# Fitting an antibody to a charged, helical site on dicarbonyl and L-xylulose reductase

The site on dicarbonyl and L-xylulose reductase mixes charged side chains with hydrophobic ones across a largely helical surface. An antibody must cover the greasy parts without stranding charges away from water. Structures and effects on binding are all computed here, and none is measured.

Target sequence: MIAQGVPGAIVNVSSQASQRALRDHAVYCSTKSALDMLTKVMALELGPHKIRVNTVNPTVVMTDMGRINWSDPQKSAAMINRIPLGKFAEVDDVVNSILFLLSDRSAMTTGSSLVVDGGFLVS

Starting antibody variable domains: VH: EVQLVESGGVLVKPGGSLKLSCAASGFTFSDSVMSWVRQTPEKRLEWVATILTDEDTTYYTDDVKGRFTVSRDNARNNLFLQMSHLRSEDTGIYYCSRHFFLGSLEFWGRGTTLTVSS VL: DIQMTQSPTSLSVSVGETVTITCRISENFDFSLAWYQQKEGKSPQLLVYAADLLADGVPSRFSGSGSGTQYSLKINSLQSEDFGNYYCQHRHDTSLTFGGGTKVEIK

Predicted structure:
């Protein structure tokens, strides 16, 4: 898990979405649930200080490590078939969500979890 | 059938240079992350280098940084390891390997033997 | 630096015995551990990936287990073709690290 902060906003980024856990949907959901609870507790405690706290939950992101982890075409195709948007996220897809949650464009958003997974969780 | 065939290993004096090649067939080489792994005379396995499918992104173990360069030719299905400033510790069997899932290495070539000795 | 300790260094066993090889990792927060078999004069071959998944064509007498900092490879009812060297391997970021190896030889 990686926390990203600016004055008045914190975004937790799940780096604990194990690539193996994506294979097992139940393990992925359980890990996400724990981070969602931490986010809500932080938002409750820091809200009086005018600090918003949110989480971004990506699935497979094509960082260098993601490209290594999913380098087998058969494994990647099987995973992509479970993603409604039909592709893995790129780094910029995650960065854009983080920037939104850090910005004043999300001023009334705190305690939330934004899933950047191309629809994997609902599939 | 997946095949990986390494070549170019010879006896070289310390300080010398050598380029290893790996010819790949039986899979879509341009879609595969590739690594070089060496085996020492003591039978230890040591990761050497990785190159991603973009032909530009490379990673090296600390011991070889600045001395070795991994490269690939996706059009001709070849992987290369350019080595310079060779040391006796570089002696071993050099394998090319295709990445599978979570950094595991599913297919390994036959290896090519490099000996660095005075 | 990720430290990997593989034990035992060697085993002397008979056909039909059960073998367990252990790999300890100084830090690990995912299941990126793999096991390899290398028979004399041959290249390594993948046995287990993601800690406990068998590679294609690997006999079911092999199994992997573990999580966190400790992992094991088990060979039930060892066969004559199973003698050789065994290696664990972990990936941390973009770096690969291998265990020191375990030689399994006939008693």
């Amino acid at each position: 898990m990686i926390a990203q902060g600016v004055p008045g906003a914190i975004v937790n980024v799940s780096s604990q979405a194990s690539q193996r856990a994506l294979r097992d949907h139940a393990v992925y959901c359980s890990t996400k649930s724990a981070l969602d609870m931490l986010t809500k507790v932080m938002a409750l405690e820091l809200g009086p200080h005018k600090i918003r706290v949110n989480t971004v939950n990506p699935t497979v992101v094509m960082t260098d490590m993601g490209r290594i982890n999913w380098s087998d075409p058969q494994k990647s195709a099987a995973m992509i078939n479970r993603i409604p948007l039909g592709k893995f996220a790129e780094v910029d897809d995650v960065v854009n969500s983080i920037l939104f949650l850090l910005s004043d464009r999300s001023a009334m958003t705190t305690g939330s979890s934004l899933v950047v997974d191309g629809g994997f969780l609902v599939s | 059938e997946v095949q990986l065939v390494e070549s170019g290993g010879v006896l070289v004096k310390p300080g010398g240079s050598l380029k290893l090649s790996c010819a790949a067939s039986g899979f879509t080489f341009s879609d595969s992350v590739m690594s070089w792994v060496r085996q020492t005379p003591e039978k230890r396995l040591e990761w050497v280098a990785t190159i991603l499918t973009d032909e530009d992104t490379t990673y090296y173990t600390d011991d070889v940084k600045g001395r070795f360069t991994v490269s690939r030719d996706n059009a001709r299905n070849n992987l290369f390891l350019q080595m310079s400033h060779l040391r006796s510790e570089d002696t071993g069997i050099y394998y090319c390997s295709r990445h599978f899932f979570l950094g595991s290495l599913e297919f390994w070539g036959r290896g090519t033997t490099l000996t660095v000795s005075s | 630096d990720i430290q990997m300790t593989q034990s035992p260094t060697s085993l002397s066993v008979s056909v039909g015995e059960t073998v367990t090889i252990t790999c300890r990792i100084s830090e690990n927060f995912d299941f990126s551990l793999a096991w390899y078999q290398q028979k004399e004069g041959k290249s390594p071959q993948l046995l287990v990936y993601a800690a406990d998944l068998l590679a294609d064509g690997v006999p079911s007498r092999f199994s992997g287990s573990g999580s966190g900092t400790q992992y094991s490879l088990k060979i039930n009812s060892l066969q004559s073709e199973d003698f050789g060297n065994y290696y664990c391997q972990h990936r941390h970021d973009t770096s690969l690290t291998f265990g020191g190896g375990t030689k399994v030889e006939i008693k």

Residues are numbered sequentially along each chain, not by an antibody numbering scheme. Each design is made from, and compared with, the best design so far.

Design 1. Light-chain L53->D changes a CDR-L2 leucine lying against target R23, and light-chain R91->L changes a CDR-L3 arginine that touches target M65 and hydrogen-bonds to N69. The pair is predicted to stabilize the complex, and both changes are kept. D53 forms a salt bridge with R23, while L91 rests on target I68. Pairing opposite charges and matching two hydrophobic side chains could each help, but their shares cannot be separated.

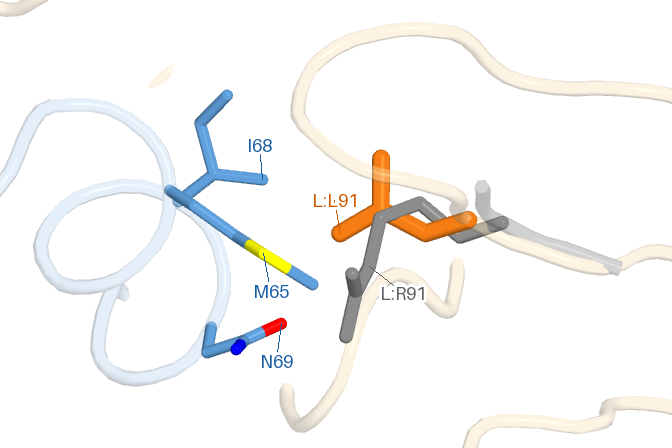
Light-chain R91->L near target M65, I68 and N69, with the old side chain gray, the new one orange and target residues blue. In every panel, a dashed line is a polar contact in that particular model; the description keeps to bonds found in a majority of the models.

Design 2. Heavy-chain F101->I replaces a CDR-H3 ring that lies against target W70 and K75. The prediction is a less stable complex, so F101 stays. Isoleucine touches target Q19 and K75 but loses W70. A branched side chain probably fills this space less well than a flat phenyl ring.

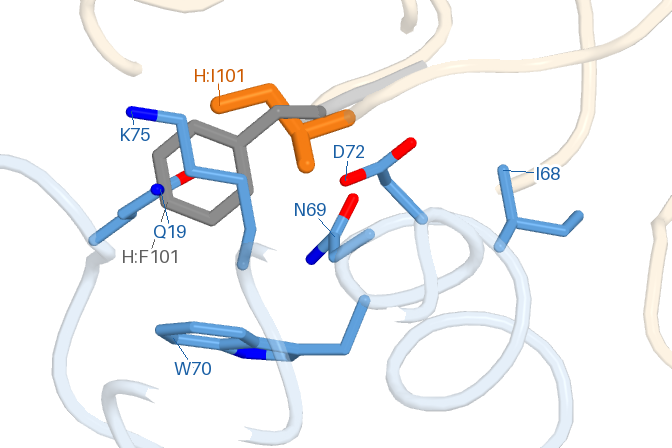
Heavy-chain F101->I among target Q19, W70, D72 and K75.

Design 3. Heavy-chain L52->R changes a CDR-H2 contact with target D64 and I68, while light-chain F29->T changes a residue that only grazes target A17 and S18. Predicted stability is about the same, and neither is kept. R52 forms a salt bridge with D64 but leaves I68 and approaches the positive target R67, so gains and costs may cancel. T29 makes no lasting contact.

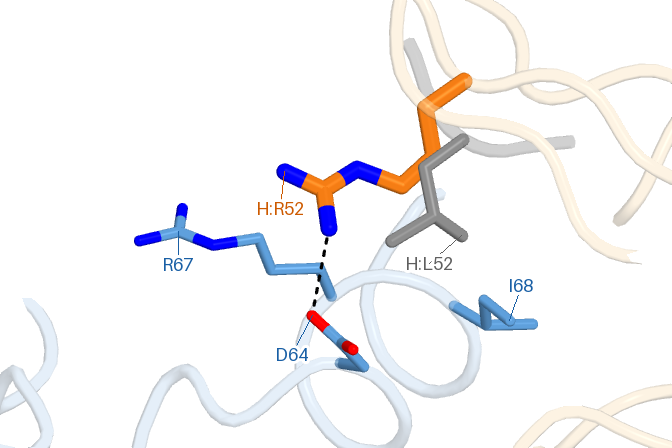
Heavy-chain L52->R beside target D64, R67 and I68.

Design 4. Heavy-chain V33->H and F100->R come with light-chain A50->Y and D52->Y. V33 touches target I68 and S71, F100 touches D72 and K75, A50 skims R20 and R23, and D52 forms salt bridges with both arginines. The set is predicted to destabilize the complex greatly and is dropped. No reliable binding arrangement emerges, so the cause is uncertain, though removing the aspartate's charge is one candidate.

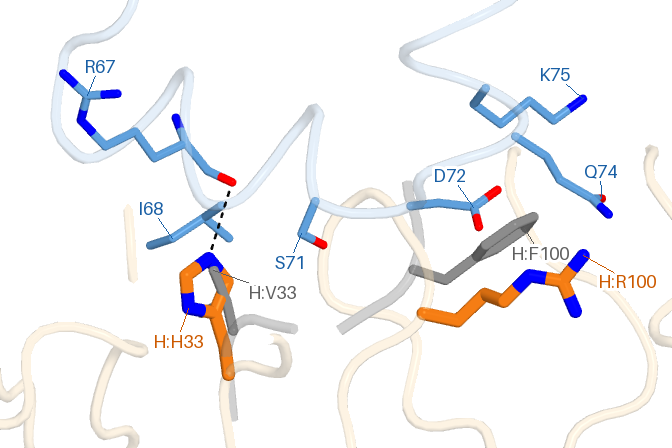
Heavy-chain F100->R and V33->H near target I68, S71, D72 and K75.

Design 5. Heavy-chain S32->Y changes a CDR-H1 serine that just brushes target S71. This is predicted to stabilize the complex and is carried forward. Y32 lies against target P73, which heavy-chain D31 now touches too. Aromatic rings pack well on proline, and the longer side chain probably covers surface that serine cannot reach.

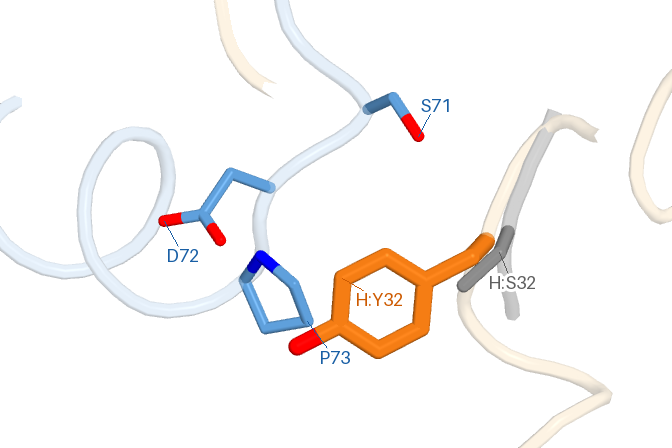
Heavy-chain S32->Y beside target S71, D72 and P73.

Design 6. Heavy-chain L52->P and T57->F both fall in CDR-H2, where L52 now touches target D64, R67 and I68, and T57 grazes D64. A less stable complex is predicted, and both are discarded. Neither new residue holds a target contact, and heavy-chain V33 loses I68. Proline may be too compact to replace leucine or may distort the loop, although F57 could also contribute.

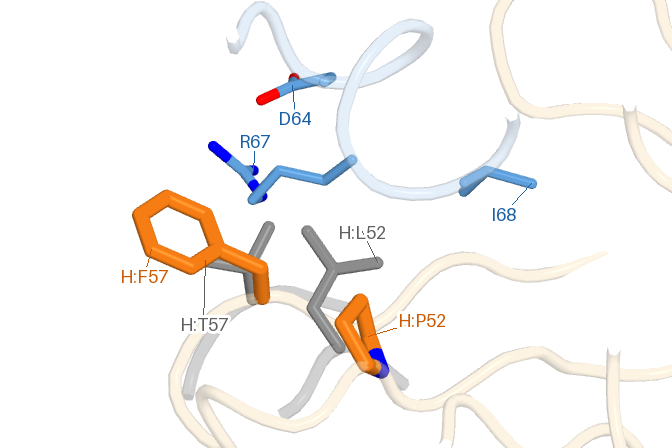
Heavy-chain L52->P and T57->F near target D64, R67 and I68.

Design 7. Heavy-chain F100->K replaces the ring against target D72 and K75, at a position that also makes a backbone hydrogen bond with D72. The change is predicted to destabilize the complex and is rejected. Lysine keeps that bond and adds a salt bridge to D72, but the ring's packing disappears, as does a hydrogen bond from light-chain Y49 to K75. The charge pair apparently cannot repay the lost packing.

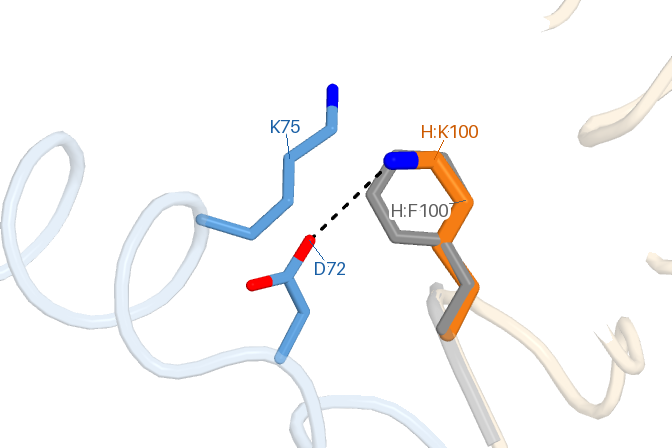
Heavy-chain F100->K with target D72 and K75.

Design 8. Light-chain Y49->D changes a framework tyrosine that touches and hydrogen-bonds to target K75. Predicted stability barely moves, and Y49 is retained. The short aspartate forms no lasting contact with the lysine, while heavy-chain Y32 picks up target D72. The tyrosine's contacts therefore seem modest or replaceable.

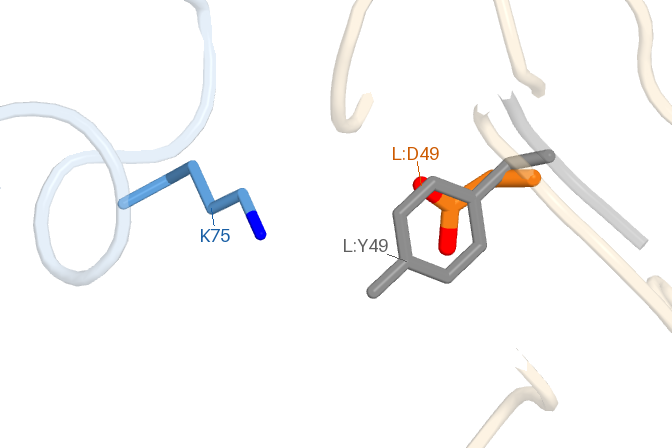
Light-chain Y49->D near target K75.

Design 9. Heavy-chain F101->Y and G103->L accompany light-chain D30->I and A50->W. F101 lies against target W70 and K75, while G103 grazes N69, D30 grazes S18 and M65, and A50 grazes R20 and R23. The complex is predicted to be far less stable, and nothing is kept. It has no trustworthy modelled arrangement. Crowding is plausible where glycine and alanine give way to large residues, but no single change can be blamed.

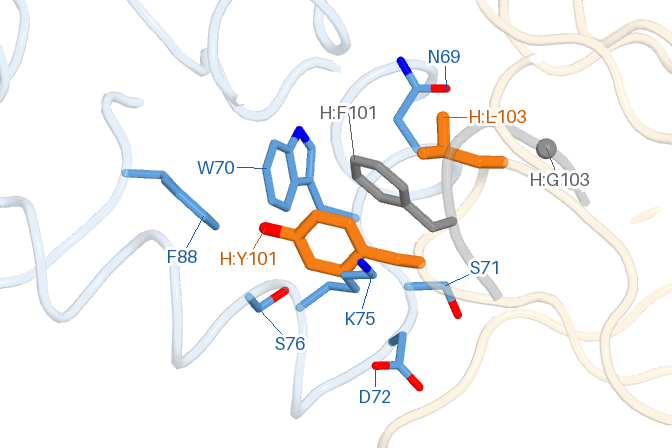
Heavy-chain F101->Y and G103->L, laid onto the earlier design's pose, near target N69, W70 and K75.

Design 10. Light-chain S95->K changes a CDR-L3 serine with no lasting target contact. Predicted stability is essentially unchanged, so serine stays. Lysine also finds no partner, and its charge probably remains in water.

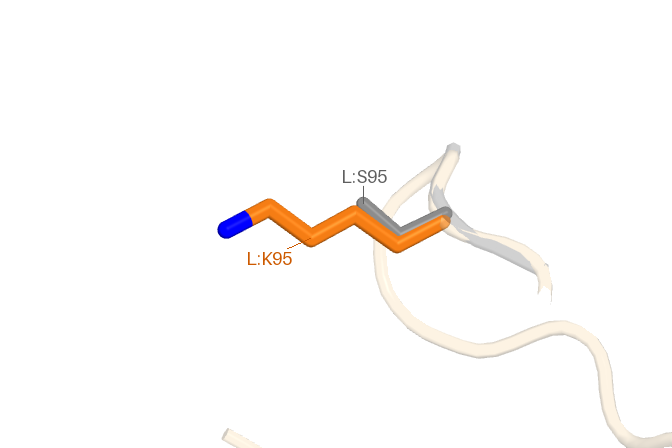
Light-chain S95->K, with no target residue close enough to draw.

Design 11. Heavy-chain D31->W and Y32->I alter two contacts with target P73. Light-chain A50->V sits at the edge of target R20 and R23, and light-chain T94->H replaces a contact with D64, M65 and I68. Together they are predicted to destabilize the complex severely, and all are dropped. The modelled arrangement is too uncertain to explain this, though the set does remove the tyrosine that helps in design 5.

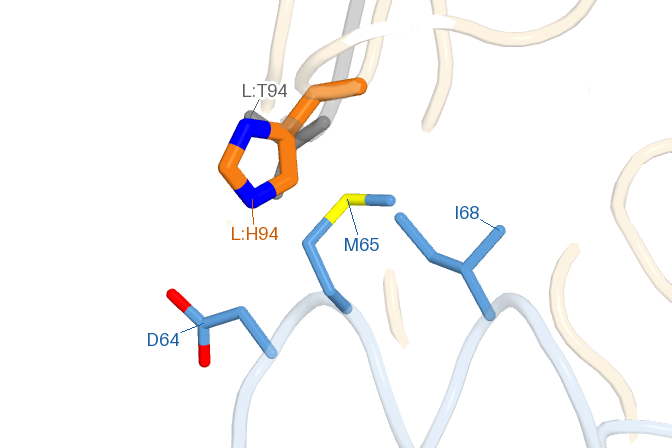
Light-chain T94->H near target D64, M65 and I68.

Design 12. Heavy-chain D31->H changes a contact with target P73. Heavy-chain L102->S changes a leucine that touches target Q19 and N69 and makes a backbone hydrogen bond with N69. The pair is predicted to preserve stability and is not adopted. H31 only skims the target, while S102 loses the packing but keeps the bond. Heavy-chain G103 adds another to N69, and heavy-chain H99 gains I68, perhaps offsetting the losses.

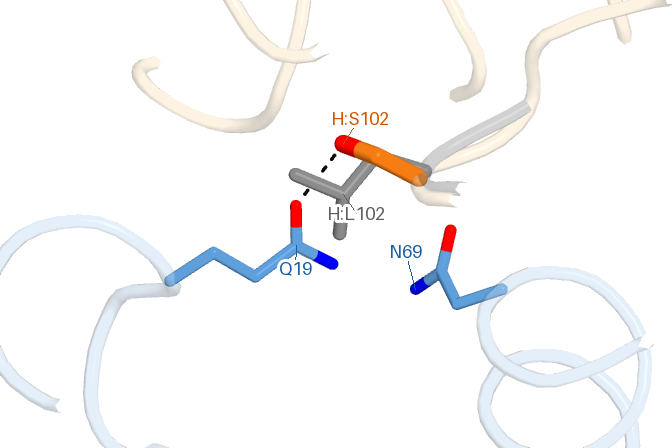
Heavy-chain L102->S beside target Q19 and N69.

Design 13. Heavy-chain T57->S, F100->N, F101->Y and L102->V are combined. T57 grazes target D64, and the three CDR-H3 residues together cover Q19, N69, W70, D72 and K75. A large loss of stability is predicted, and the set is discarded. No dependable arrangement is found. Altering three adjacent contacts may disrupt the loop's fit, but the individual effects are unknown.

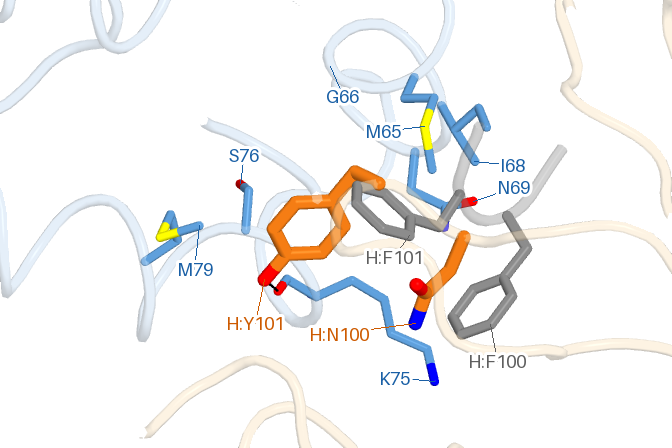
Heavy-chain F101->Y and F100->N near target I68, N69 and K75.

Design 14. Heavy-chain V33->F, L52->F and H99->I join light-chain F31->D. V33 touches target I68 and S71, L52 touches D64, R67 and I68, H99 grazes I68 and S71, and F31 rests on R20. The combination is predicted to stabilize the complex, and all four are kept. F33 and F52 both lie against R67 and I68, and F33 retains S71. Light-chain D31 adds a salt bridge to R20, while I99 remains peripheral. Broader packing and the charge pair probably outweigh losses that include the backbone bond between heavy-chain F100 and target D72, though no change is isolated.

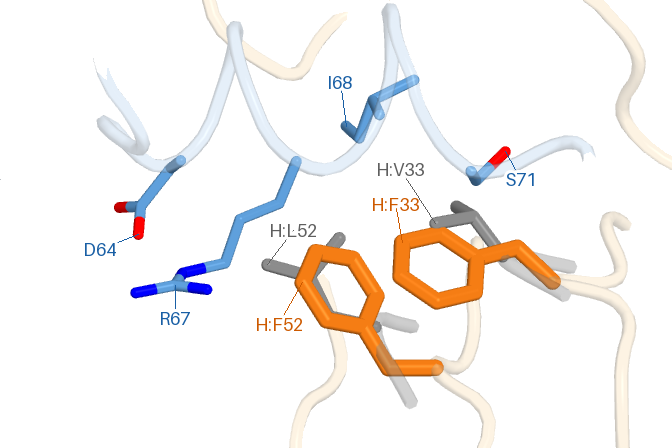
Heavy-chain V33->F and L52->F with target D64, R67, I68 and S71.

Design 15. Heavy-chain F33->W changes the ring against target R67, I68 and S71, and heavy-chain I99->F changes a faint contact with I68 and S71. The pair is predicted to destabilize the complex and is rejected. W33 keeps the same partners and F99 reaches I68, but heavy-chain F52 loses R67 and light-chain D31 loses its packing on R20. The extra bulk may displace neighboring contacts.

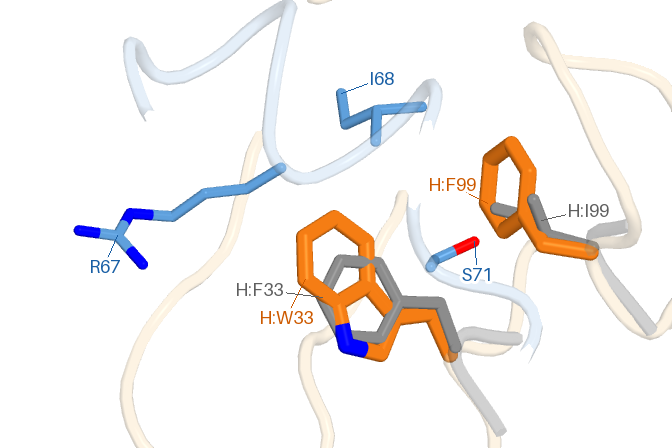
Heavy-chain F33->W and I99->F near target R67, I68 and S71.

Design 16. Heavy-chain F101->Q accompanies light-chain Y49->W, L91->I and T94->V. F101 now touches target Q19, W70 and K75, Y49 touches K75, L91 touches M65 and I68, and T94 touches D64 and I68. Stability is predicted to fall, and none is kept. Q101 loses Q19 but retains W70 and K75 and hydrogen-bonds to the backbone of S71 and D72. W49 and I91 keep their partners, while V94 shifts to M65. The contacts give no clear explanation, although losing the phenyl ring would fit design 2.

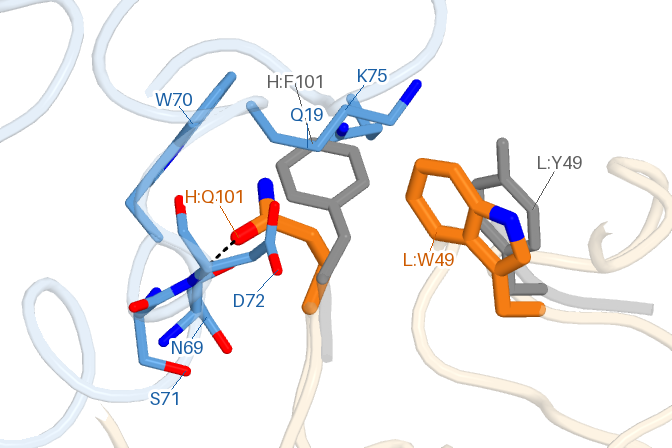
Heavy-chain F101->Q and light-chain Y49->W near target Q19, W70, S71, D72 and K75.

Design 14 is the best overall. It carries heavy-chain S32->Y, V33->F, L52->F and H99->I with light-chain F31->D, L53->D and R91->L. Its complex is predicted to be far more stable than the starting one, with moderate confidence in the modelled interface.

Final sequences: VH: EVQLVESGGVLVKPGGSLKLSCAASGFTFSDYFMSWVRQTPEKRLEWVATIFTDEDTTYYTDDVKGRFTVSRDNARNNLFLQMSHLRSEDTGIYYCSRIFFLGSLEFWGRGTTLTVSS VL: DIQMTQSPTSLSVSVGETVTITCRISENFDDSLAWYQQKEGKSPQLLVYAADDLADGVPSRFSGSGSGTQYSLKINSLQSEDFGNYYCQHLHDTSLTFGGGTKVEIK

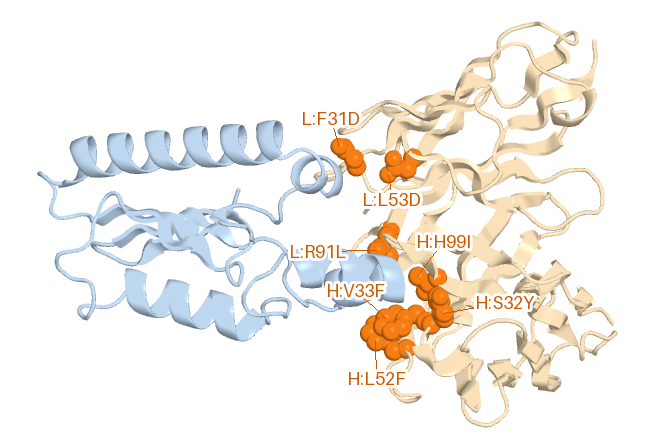
The final complex, with the target pale blue, the antibody pale orange and side chains that differ from the start as orange spheres.

The predictions favor aromatic packing from the heavy chain. Y32 covers target P73, F33 and F52 cover R67 and I68, and F100 and F101 lie along W70, D72 and K75. Single changes support Y32, F100 and F101 directly, while F33 and F52 are supported only within a group. Heavy-chain Y59 hydrogen-bonds to target D64, and the backbone of heavy-chain 102 holds N69 with either leucine or serine.

On the light chain, the favored pattern is aspartate at 31, 52 and 53, facing target R20 and R23, with leucine at 91 against M65 and I68. This evidence also comes from combined changes.

The predictions argue against trading the CDR-H3 phenyl rings for lysine at 100 or isoleucine at 101, and against adding charges that find no partner in the hope of a gain. More tentatively, they disfavor proline at heavy-chain 52, further enlarging heavy-chain 33 and 99 together, and larger residues at light-chain 50.